The starting design is a helical minibinder of 94 residues, set against 3-oxoacyl-ACP synthase from Flavobacteriaceae, or possibly one domain of it. All structures and binding outcomes here are computed, not measured.

Target: MNRKELKQLVLNVLNNQIEAIQKQISSLSEDAQNDAKSSAGDKHETGLAMMHLEQEKLNAKLIELLDMQQIALKLSENKTIEKVVLGSIVKTNKAVFYLSVPMQPVNYKNTQVFCVSVHAPLIQHLLNKEIGHQVTFNNIPYKILEIY

Starting design: SNISPEELAAALVYMVWQIMYYEDKMRMTEGYADSGRWSSLVAQSRVRELISELEDIFNEFYERYGGEEEAEAIINNYREVMRELRRLLRKLEQ

Modelled complex:
């Protein structure tokens, strides 16, 4: 497992999602402007209200993505990591976790990697632990096999 | 075809990750009252889908293994994870 490559994978996913959301926001803003110019009657007032609510939803999602991007940009690439800390890759007997940001799993060299924040309850039990440590969470036993 | 114990175990690990993911999303959006509400409605819909998906997986597993003593532990794990998914849904509905 290579932290630099996995960090870049995460950033690529976030950047693509940010670009997609930005395009949706721009397109929706253009559609709302066109509807306001051509609207006649009460039916279009409801449509414009729904478009404004969708804009708020998209803006909130964009802020979330930008916050995650800032965290991911600061993740360490070069330091030797021997404990479970932010920026580490933790291989367990059940799954592989990348302590970064909460986003969809990524496929890295045919391995599914679960991206999680350090605030996740399972991760809180693993923080600062080393290879060989075991924790049971929701009746599922996790053992730390490797840290990268 | 039927779901193996290994496949159910993998699904349970995935669902625990899903629970953690949505709890983190709720934490990240606390500062946006109206947007937090919209994120919660989307999350509610997805969590209901996860509950349904896990029920379907479990029902297929149970058809083959439901009477077997060796399946008791993983059935109890399923119940625990399902309880946590439903607790998550209740949190989102608040």
């Amino acid at each position: 497992m290579n932290r630099k490559e996995l960090k870049q994978l995460v950033l690529n996913v976030l950047n693509n999602q940010i670009e997609a959301i930005q395009k949706q926001i721009s397109s929706l803003s253009e559609d709302a402007q066109n509807d306001a110019k051509s609207s006649a009657g009460d039916k279009h007032e409801t449509g414009l209200a729904m478009m404004h609510l969708e804009q708020e939803k998209l803006n909130a999602k964009l802020i979330e993505l930008l916050d995650m991007q800032q965290i991911a940009l600061k993740l360490s690439e070069n330091k030797t990591i021997e404990k479970v800390v932010l920026g580490s890759i933790v291989k367990t007997n059940k799954a592989v976790f990348y302590l970064s940001v909460p986003m969809q799993p990524v496929n890295y060299k045919n391995t599914q990697v679960f991206c999680v924040s350090v605030h996740a309850p399972l991760i809180q039990h693993l923080l600062n632990k080393e290879i060989g440590h075991q924790v049971t969470f929701n009746n599922i036993p996790y053992k730390i096999l490797e840290i990268y | 075809s039927n779901i193996s114990p290994e496949e159910l175990a993998a699904a349970l690990v995935y669902m625990v990750w899903q629970i953690m993911y949505y709890e983190d999303k709720m934490r990240m959006t606390e500062g946006y009252a109206d947007s937090g509400r919209w994120s919660s409605l989307v999350a509610q819909s997805r969590v209901r889908e996860l509950i349904s998906e896990l029920e379907d997986i479990f029902n297929e597993f149970y058809e083959r293994y439901g009477g077997e003593e060796e399946a008791e532990a993983i059935i109890n794990n399923y119940r625990e994870v399902m309880r946590e998914l439903r607790r998550l849904l209740r949190k989102l509905e608040q």

The binder's first helix forms most of the interface. Its Val13, Tyr14, Val16, Trp17, Met20 and Tyr21 cover a largely nonpolar target surface that includes Pro102, Pro105, Phe114, Leu122 and Phe137. Farther along, binder Asp24 hydrogen-bonds to target Ser117, and binder Lys25 forms a salt bridge with target Glu64. The third helix meets the target loop holding Asn138 and Asn139.

Each variant is made from the incumbent, the best design so far, and compared with it. Mutations are always in the binder.

Glu84, in the third helix, only grazes target Asn138. What follows from Glu84 to Gln?

Prediction: The variant is predicted to bind far worse and is dropped. It has no reliable modelled pose, and the faint original contact does not explain so large a loss.

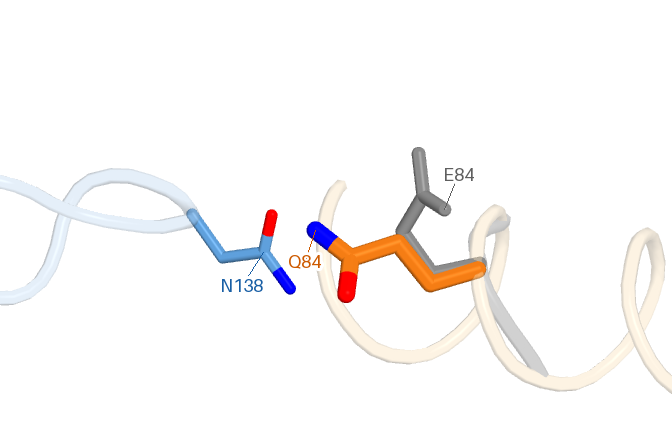
Glu84 to Gln, overlaid on the earlier pose near target Asn138, with the old side chain gray, the new one orange and target residues blue. In every panel, a dashed line is a polar contact in that particular model; only those that persist from model to model count as bonds in the text.

Tyr32, in the first helix, rests against target Ile63. How does Tyr32 to Glu fare?

Prediction: Much worse binding is expected, and the starting design stays. The variant's placement is uncertain, but a carboxylate is plausibly a poor substitute for a ring beside nonpolar Ile63, and target Asp67 nearby could repel it.

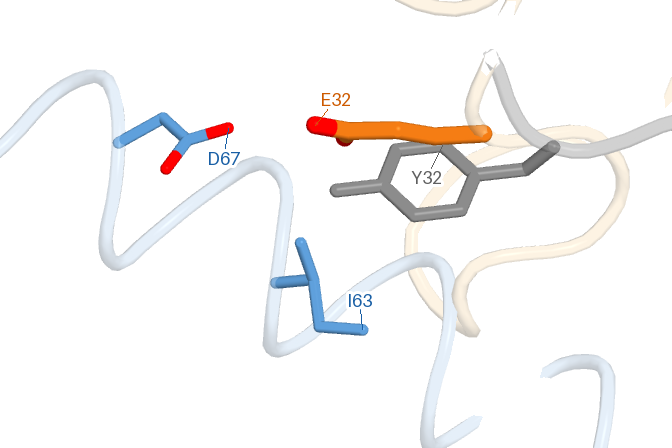
Tyr32 to Glu, overlaid on the earlier pose, with target Ile63 and Asp67.

Asn77, in the third helix, lies against target Asn139. What does Asn77 to Ser do?

Prediction: This variant is predicted to bind far better and becomes the incumbent. Serine keeps the contact and adds a hydrogen bond to the backbone of Asn139, although binder Val13 loses target Ile140 and binder Trp17 loses target Met103. The smaller side chain probably fits more easily against the loop.

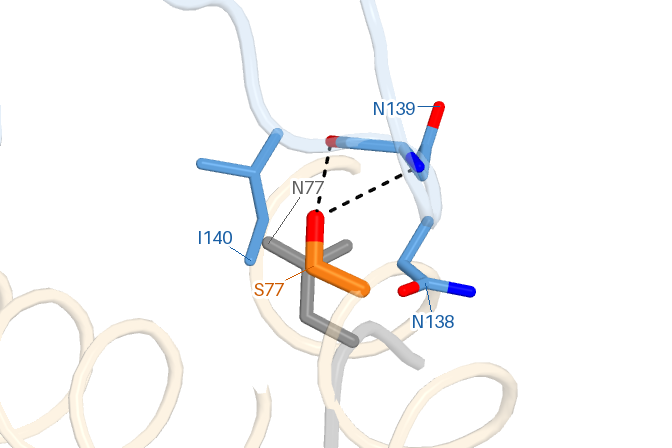
Asn77 to Ser, with target Asn138, Asn139 and Ile140.

Ser35, at the end of the first helix, now just brushes target Ala60. What comes of Ser35 to Arg?

Prediction: Modelled binding is about the same, so the incumbent stands. Arginine finds no lasting partner, which suggests that this position contributes little.

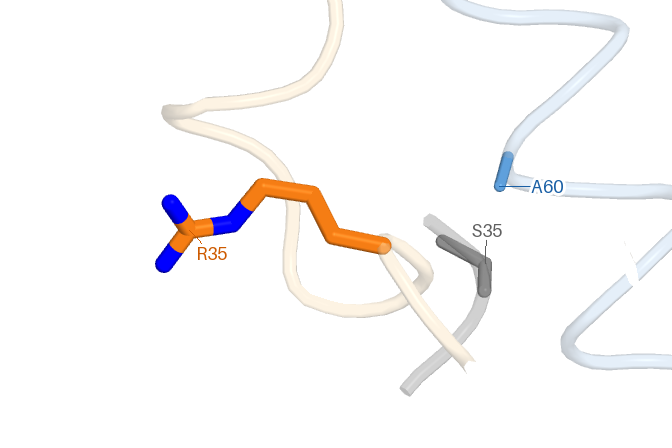
Ser35 to Arg, with target Ala60.

Tyr21 contacts target Pro102 and Met103, while Glu80 in the third helix touches target Asn138. What happens with Tyr21 to Phe and Glu80 to Asp together?

Prediction: The pair leaves predicted binding essentially unchanged and is not kept. Phe21 holds the same partners, so the hydroxyl appears dispensable. Asp80 stays against Asn138 and hydrogen-bonds to target Asn139.

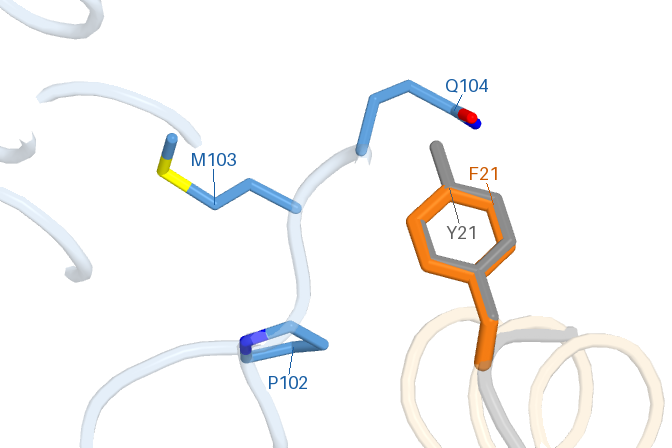
Tyr21 to Phe, with target Pro102, Met103 and Gln104.

In the first helix, Trp17 lies against target Gln104, Pro105 and Phe114 and hydrogen-bonds to the backbone of target Cys115. Asp24 touches target Pro102 and bonds to Ser117. What is the effect of Trp17 to Phe with Asp24 to Glu?

Prediction: The variant is predicted to bind better, and both mutations carry forward. Phe17 gives up the hydrogen bond but keeps the other partners and adds target Val116, while Glu24 preserves the aspartate's contacts. Binder Gln18 and Tyr21 now reach target Gln104, though binder Val13 and Arg27 lose target Lys94 and His119 respectively. The smaller ring may seat better, or the longer acid may reach Ser117 more comfortably; the two cannot be separated here.

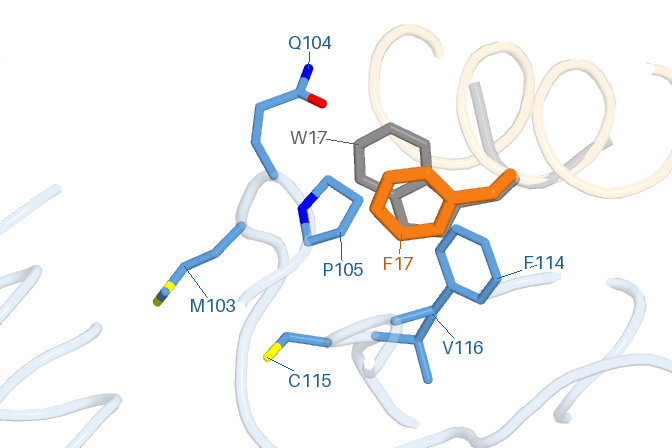
Trp17 to Phe, with target Met103, Gln104, Pro105, Phe114, Cys115 and Val116.

Met20 covers target Ala120, Pro121 and Leu122, whereas Asp34 has no persistent partner. How do Met20 to Leu and Asp34 to Glu compare with the incumbent?

Prediction: They come out about level in predicted binding, and neither is adopted. Leu20 covers the same patch plus target Phe137, and Glu34 remains unengaged. Either hydrophobic side chain seems adequate at position 20.

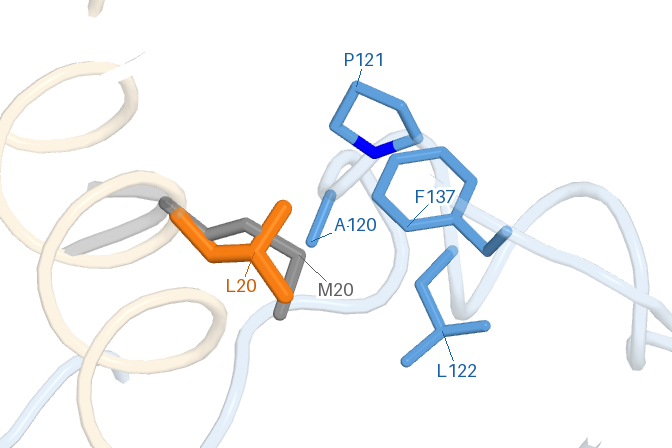
Met20 to Leu, with target Ala120, Pro121, Leu122 and Phe137.

Ala73, in the third helix, makes no regular contact with the target. What about Ala73 to Asp?

Prediction: No real change in binding is expected, and alanine stays. The aspartate only skims target Asn139, probably leaving its charge mostly in solvent.

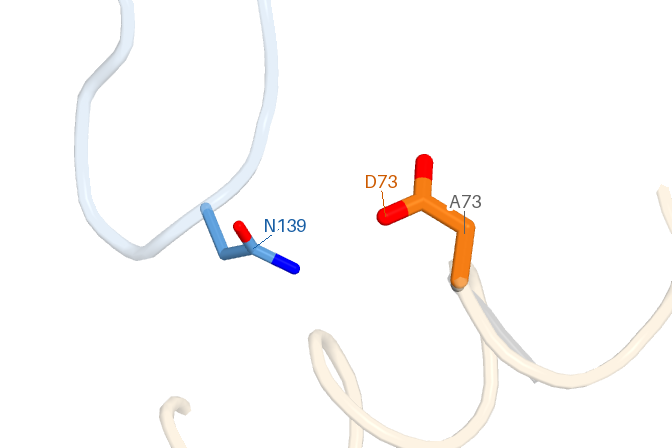
Ala73 to Asp, with target Asn139.

Trp38, in the loop after the first helix, now leans on target Lys57. Where does Trp38 to Asp lead?

Prediction: The variant is predicted to bind about as well and is set aside. Asp38 forms a salt bridge with Lys57 but also sits near target Glu54, so attraction and repulsion may cancel.

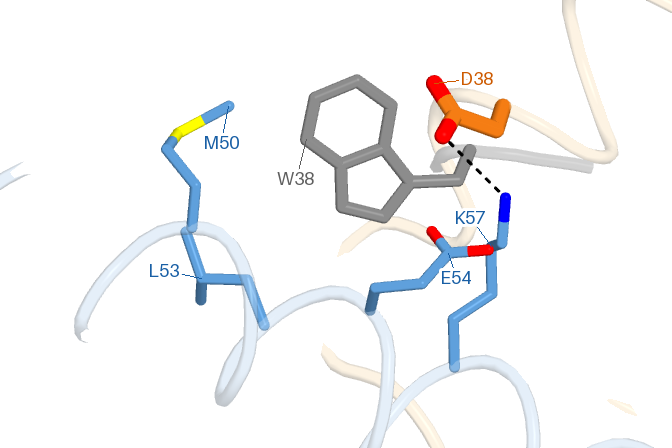
Trp38 to Asp, with target Met50, Leu53, Glu54 and Lys57.

Ser77 bonds to the backbone of target Asn139, and Glu80 now hydrogen-bonds to both Asn138 and Asn139. What results from Ser77 to Phe with Glu80 to Asn?

Prediction: Far worse binding is predicted, and the incumbent remains. Phe77 meets target Ile140, Asn80 hardly reaches Asn139, and their hydrogen bonds to the loop disappear. Binder Tyr14 and Val16 also lose their target contacts. The bulky ring may push the binder away, though neither mutation is tested alone.

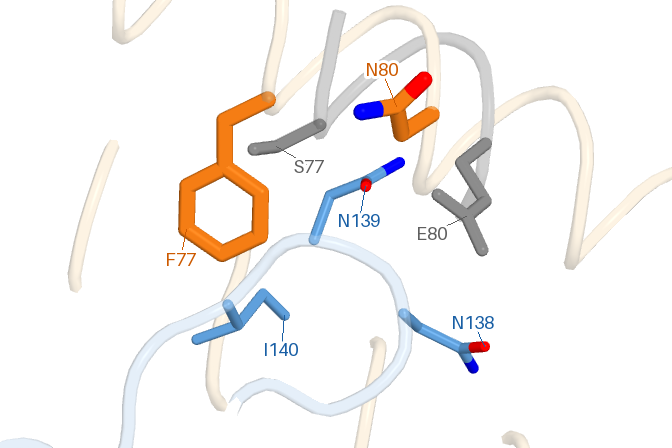
Ser77 to Phe and Glu80 to Asn, with target Asn138, Asn139 and Ile140.

Tyr14, in the first helix, sits against target Phe114. How does Tyr14 to Glu turn out?

Prediction: Computed binding holds roughly steady, and tyrosine is retained. Glutamate still touches Phe114, presumably through its methylene groups, so this contact does not seem to require a ring.

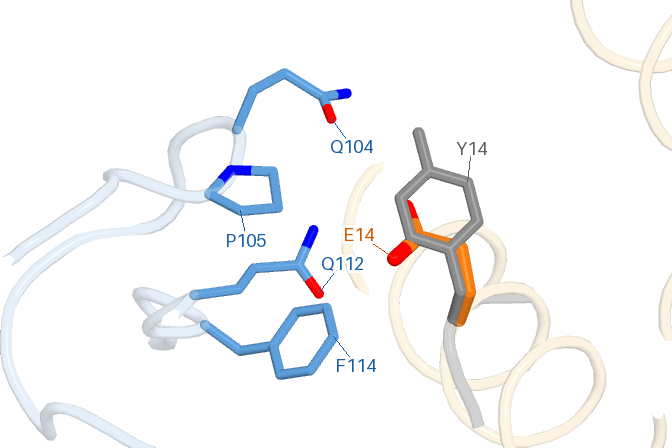
Tyr14 to Glu, with target Gln104, Pro105, Gln112 and Phe114.

Glu80 still bonds to target Asn138 and Asn139. What does Glu80 to Asp do on its own?

Prediction: It makes little difference to predicted binding and is not kept. The shorter acid touches Asn138 and bonds only to Asn139, suggesting that the bond to Asn138 is expendable.

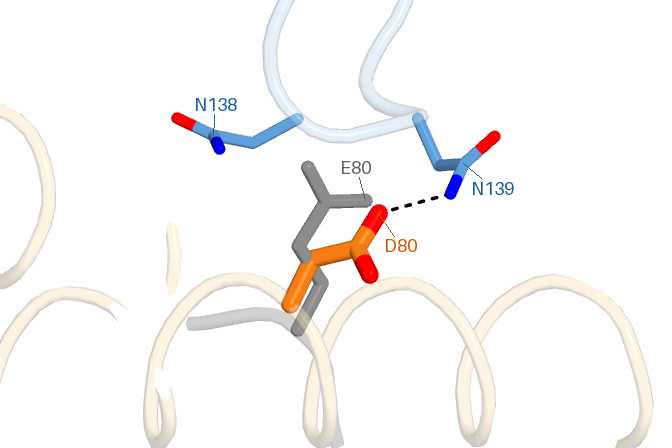
Glu80 to Asp, with target Asn138 and Asn139.

Phe17 nestles among target Gln104, Pro105, Phe114 and Val116. What follows from Phe17 to Met?

Prediction: This variant is predicted to bind worse, so phenylalanine stays. Methionine keeps Phe114 and finds target Phe97 but loses the other three partners, and binder Lys25 loses its bond to the backbone of target Pro102. A flexible chain probably fills this site less well than a flat ring.

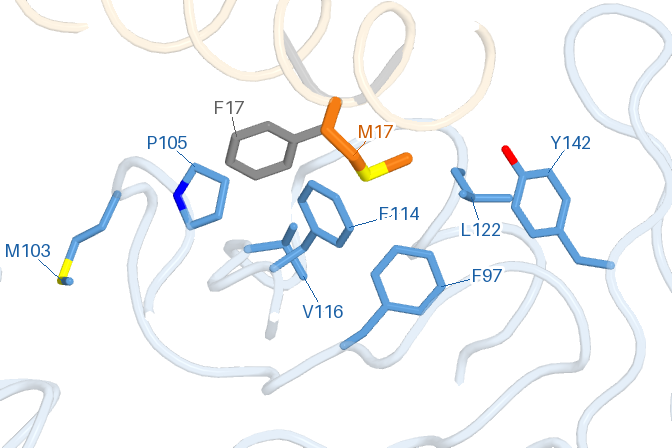
Phe17 to Met, with target Phe97, Met103, Pro105, Phe114, Val116, Leu122 and Tyr142.

Tyr14 continues to rest on target Phe114. What is expected of Tyr14 to Phe?

Prediction: Modelled binding is comparable, and the incumbent is unchanged. The contact with Phe114 survives without the hydroxyl, consistent with a permissive position.

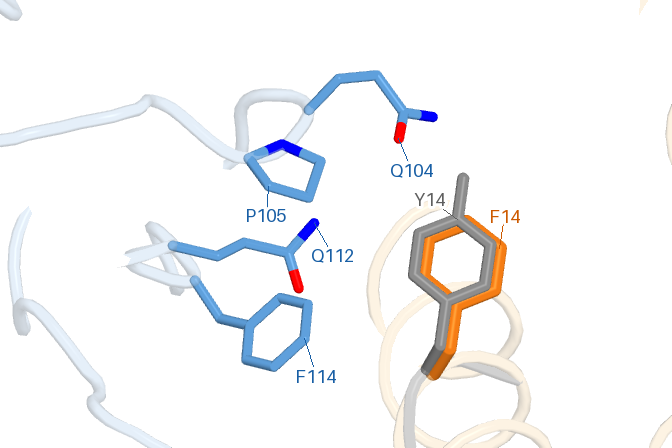
Tyr14 to Phe, with target Gln104, Pro105, Gln112 and Phe114.

Glu80 offers its carboxylate to target Asn138 and Asn139. What happens with Glu80 to Arg?

Prediction: The variant is predicted to bind much as before and is not adopted. Arginine touches Asn138 but makes neither hydrogen bond. Those bonds, and the sign of the charge, apparently matter little beside this neutral loop.

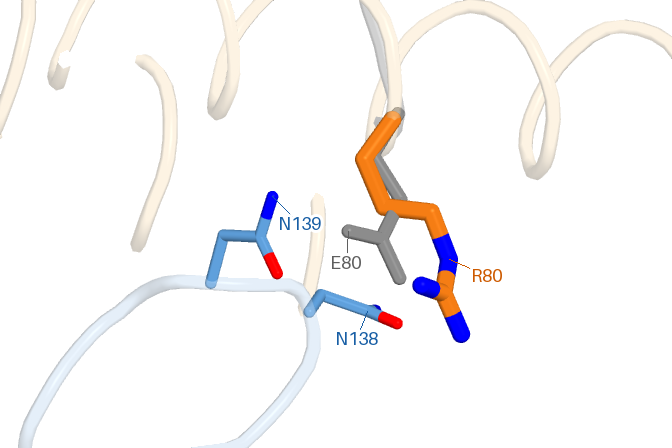
Glu80 to Arg, with target Asn138 and Asn139.

Ala9, early in the first helix, has no consistent target partner. What comes of Ala9 to Asp?

Prediction: Better binding is predicted, making this the incumbent. Asp9 forms a salt bridge with target Lys94, the likely source of the gain. Other contacts shift too: binder Tyr32 gains a hydrogen bond to target Asp67, binder Lys25 moves away from the like charge of target Lys61, and binder Ser77 loses its bond to the target backbone.

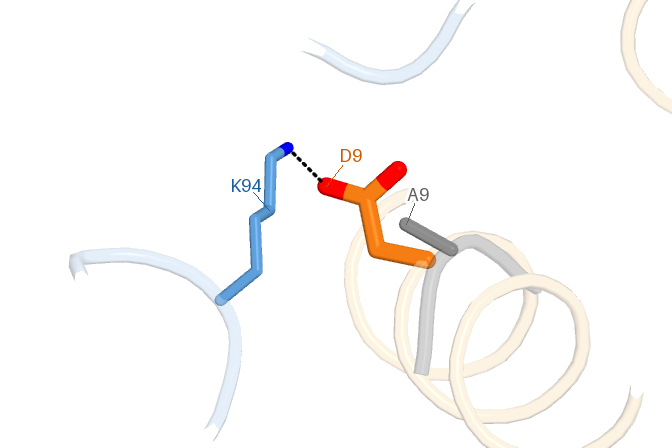
Ala9 to Asp, with target Lys94.

Glu24 touches target Pro102 and hydrogen-bonds to Ser117. Arg46, in the second helix, pairs with target Glu64 while lying near target Lys61. How do Glu24 to Gln and Arg46 to Ser fare?

Prediction: Together they are predicted to bind worse, and both are discarded. Gln24 keeps its neighbours but loses the hydrogen bond, Ser46 is out of contact, and binder Lys25 lets go of Pro102. The lost bond or the lost salt bridge could be responsible, or both.

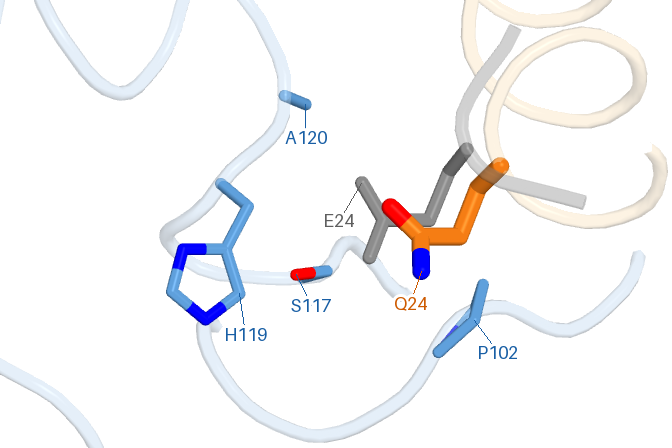
Glu24 to Gln, with target Pro102, Ser117, His119 and Ala120.

Met20 still lies across target Ala120, Pro121 and Leu122. What does Met20 to Tyr do?

Prediction: Binding is expected to be about equal, so methionine remains. Tyrosine covers the same patch and bonds to the backbone of Leu122, but binder Val16 trades target Phe137 for Asn138. The site seems to accommodate several shapes without rewarding extra bulk.

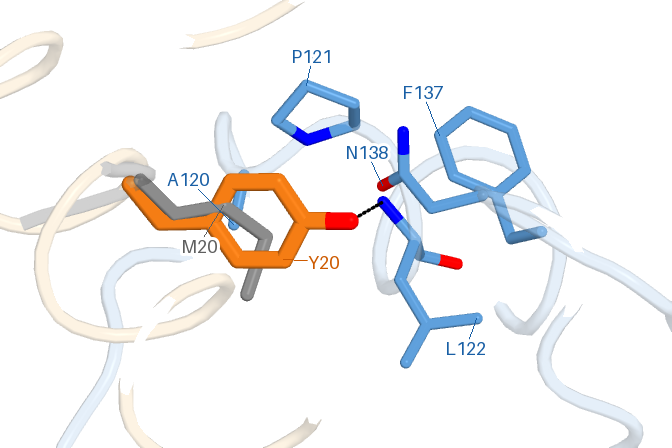
Met20 to Tyr, with target Ala120, Pro121, Leu122, Phe137 and Asn138.

The best design overall carries Ala9 to Asp, Trp17 to Phe, Asp24 to Glu and Asn77 to Ser. It is predicted to bind far better than the start, with a confidently modelled interface.

Final design: SNISPEELDAALVYMVFQIMYYEEKMRMTEGYADSGRWSSLVAQSRVRELISELEDIFNEFYERYGGEEEAEAIINSYREVMRELRRLLRKLEQ

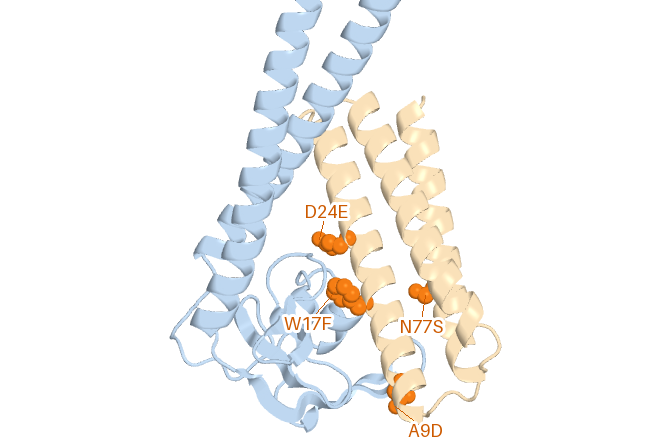
The whole final complex, with the target pale blue, the binder pale orange and side chains that differ from the start as orange spheres.

Against this target, the predictions favor a first helix with a hydrophobic face and polar anchors on either side. Binder position 17 prefers an aromatic ring to methionine among target Pro105, Phe114 and Val116. Val13, Val16, Met20 and Tyr21 extend that face, with leucine or tyrosine also acceptable at 20. The favored anchors are an aspartate at binder position 9 for target Lys94 and a tyrosine at 32 beside target Ile63 and Asp67. More tentatively, the predictions support an acid at 24 for target Ser117 and basic residues at 25 and 46 for target Glu64. In the third helix they favor a small serine at 77, even though its backbone hydrogen bond is absent from the final model.

Binder positions 14, 35, 38 and 73 tolerate the substitutions tried, and 80 accepts either charge. The predictions argue against glutamate at 32, methionine at 17, phenylalanine at 77 paired with asparagine at 80, glutamine at 24 paired with serine at 46, and, for reasons the contacts do not reveal, glutamine at 84.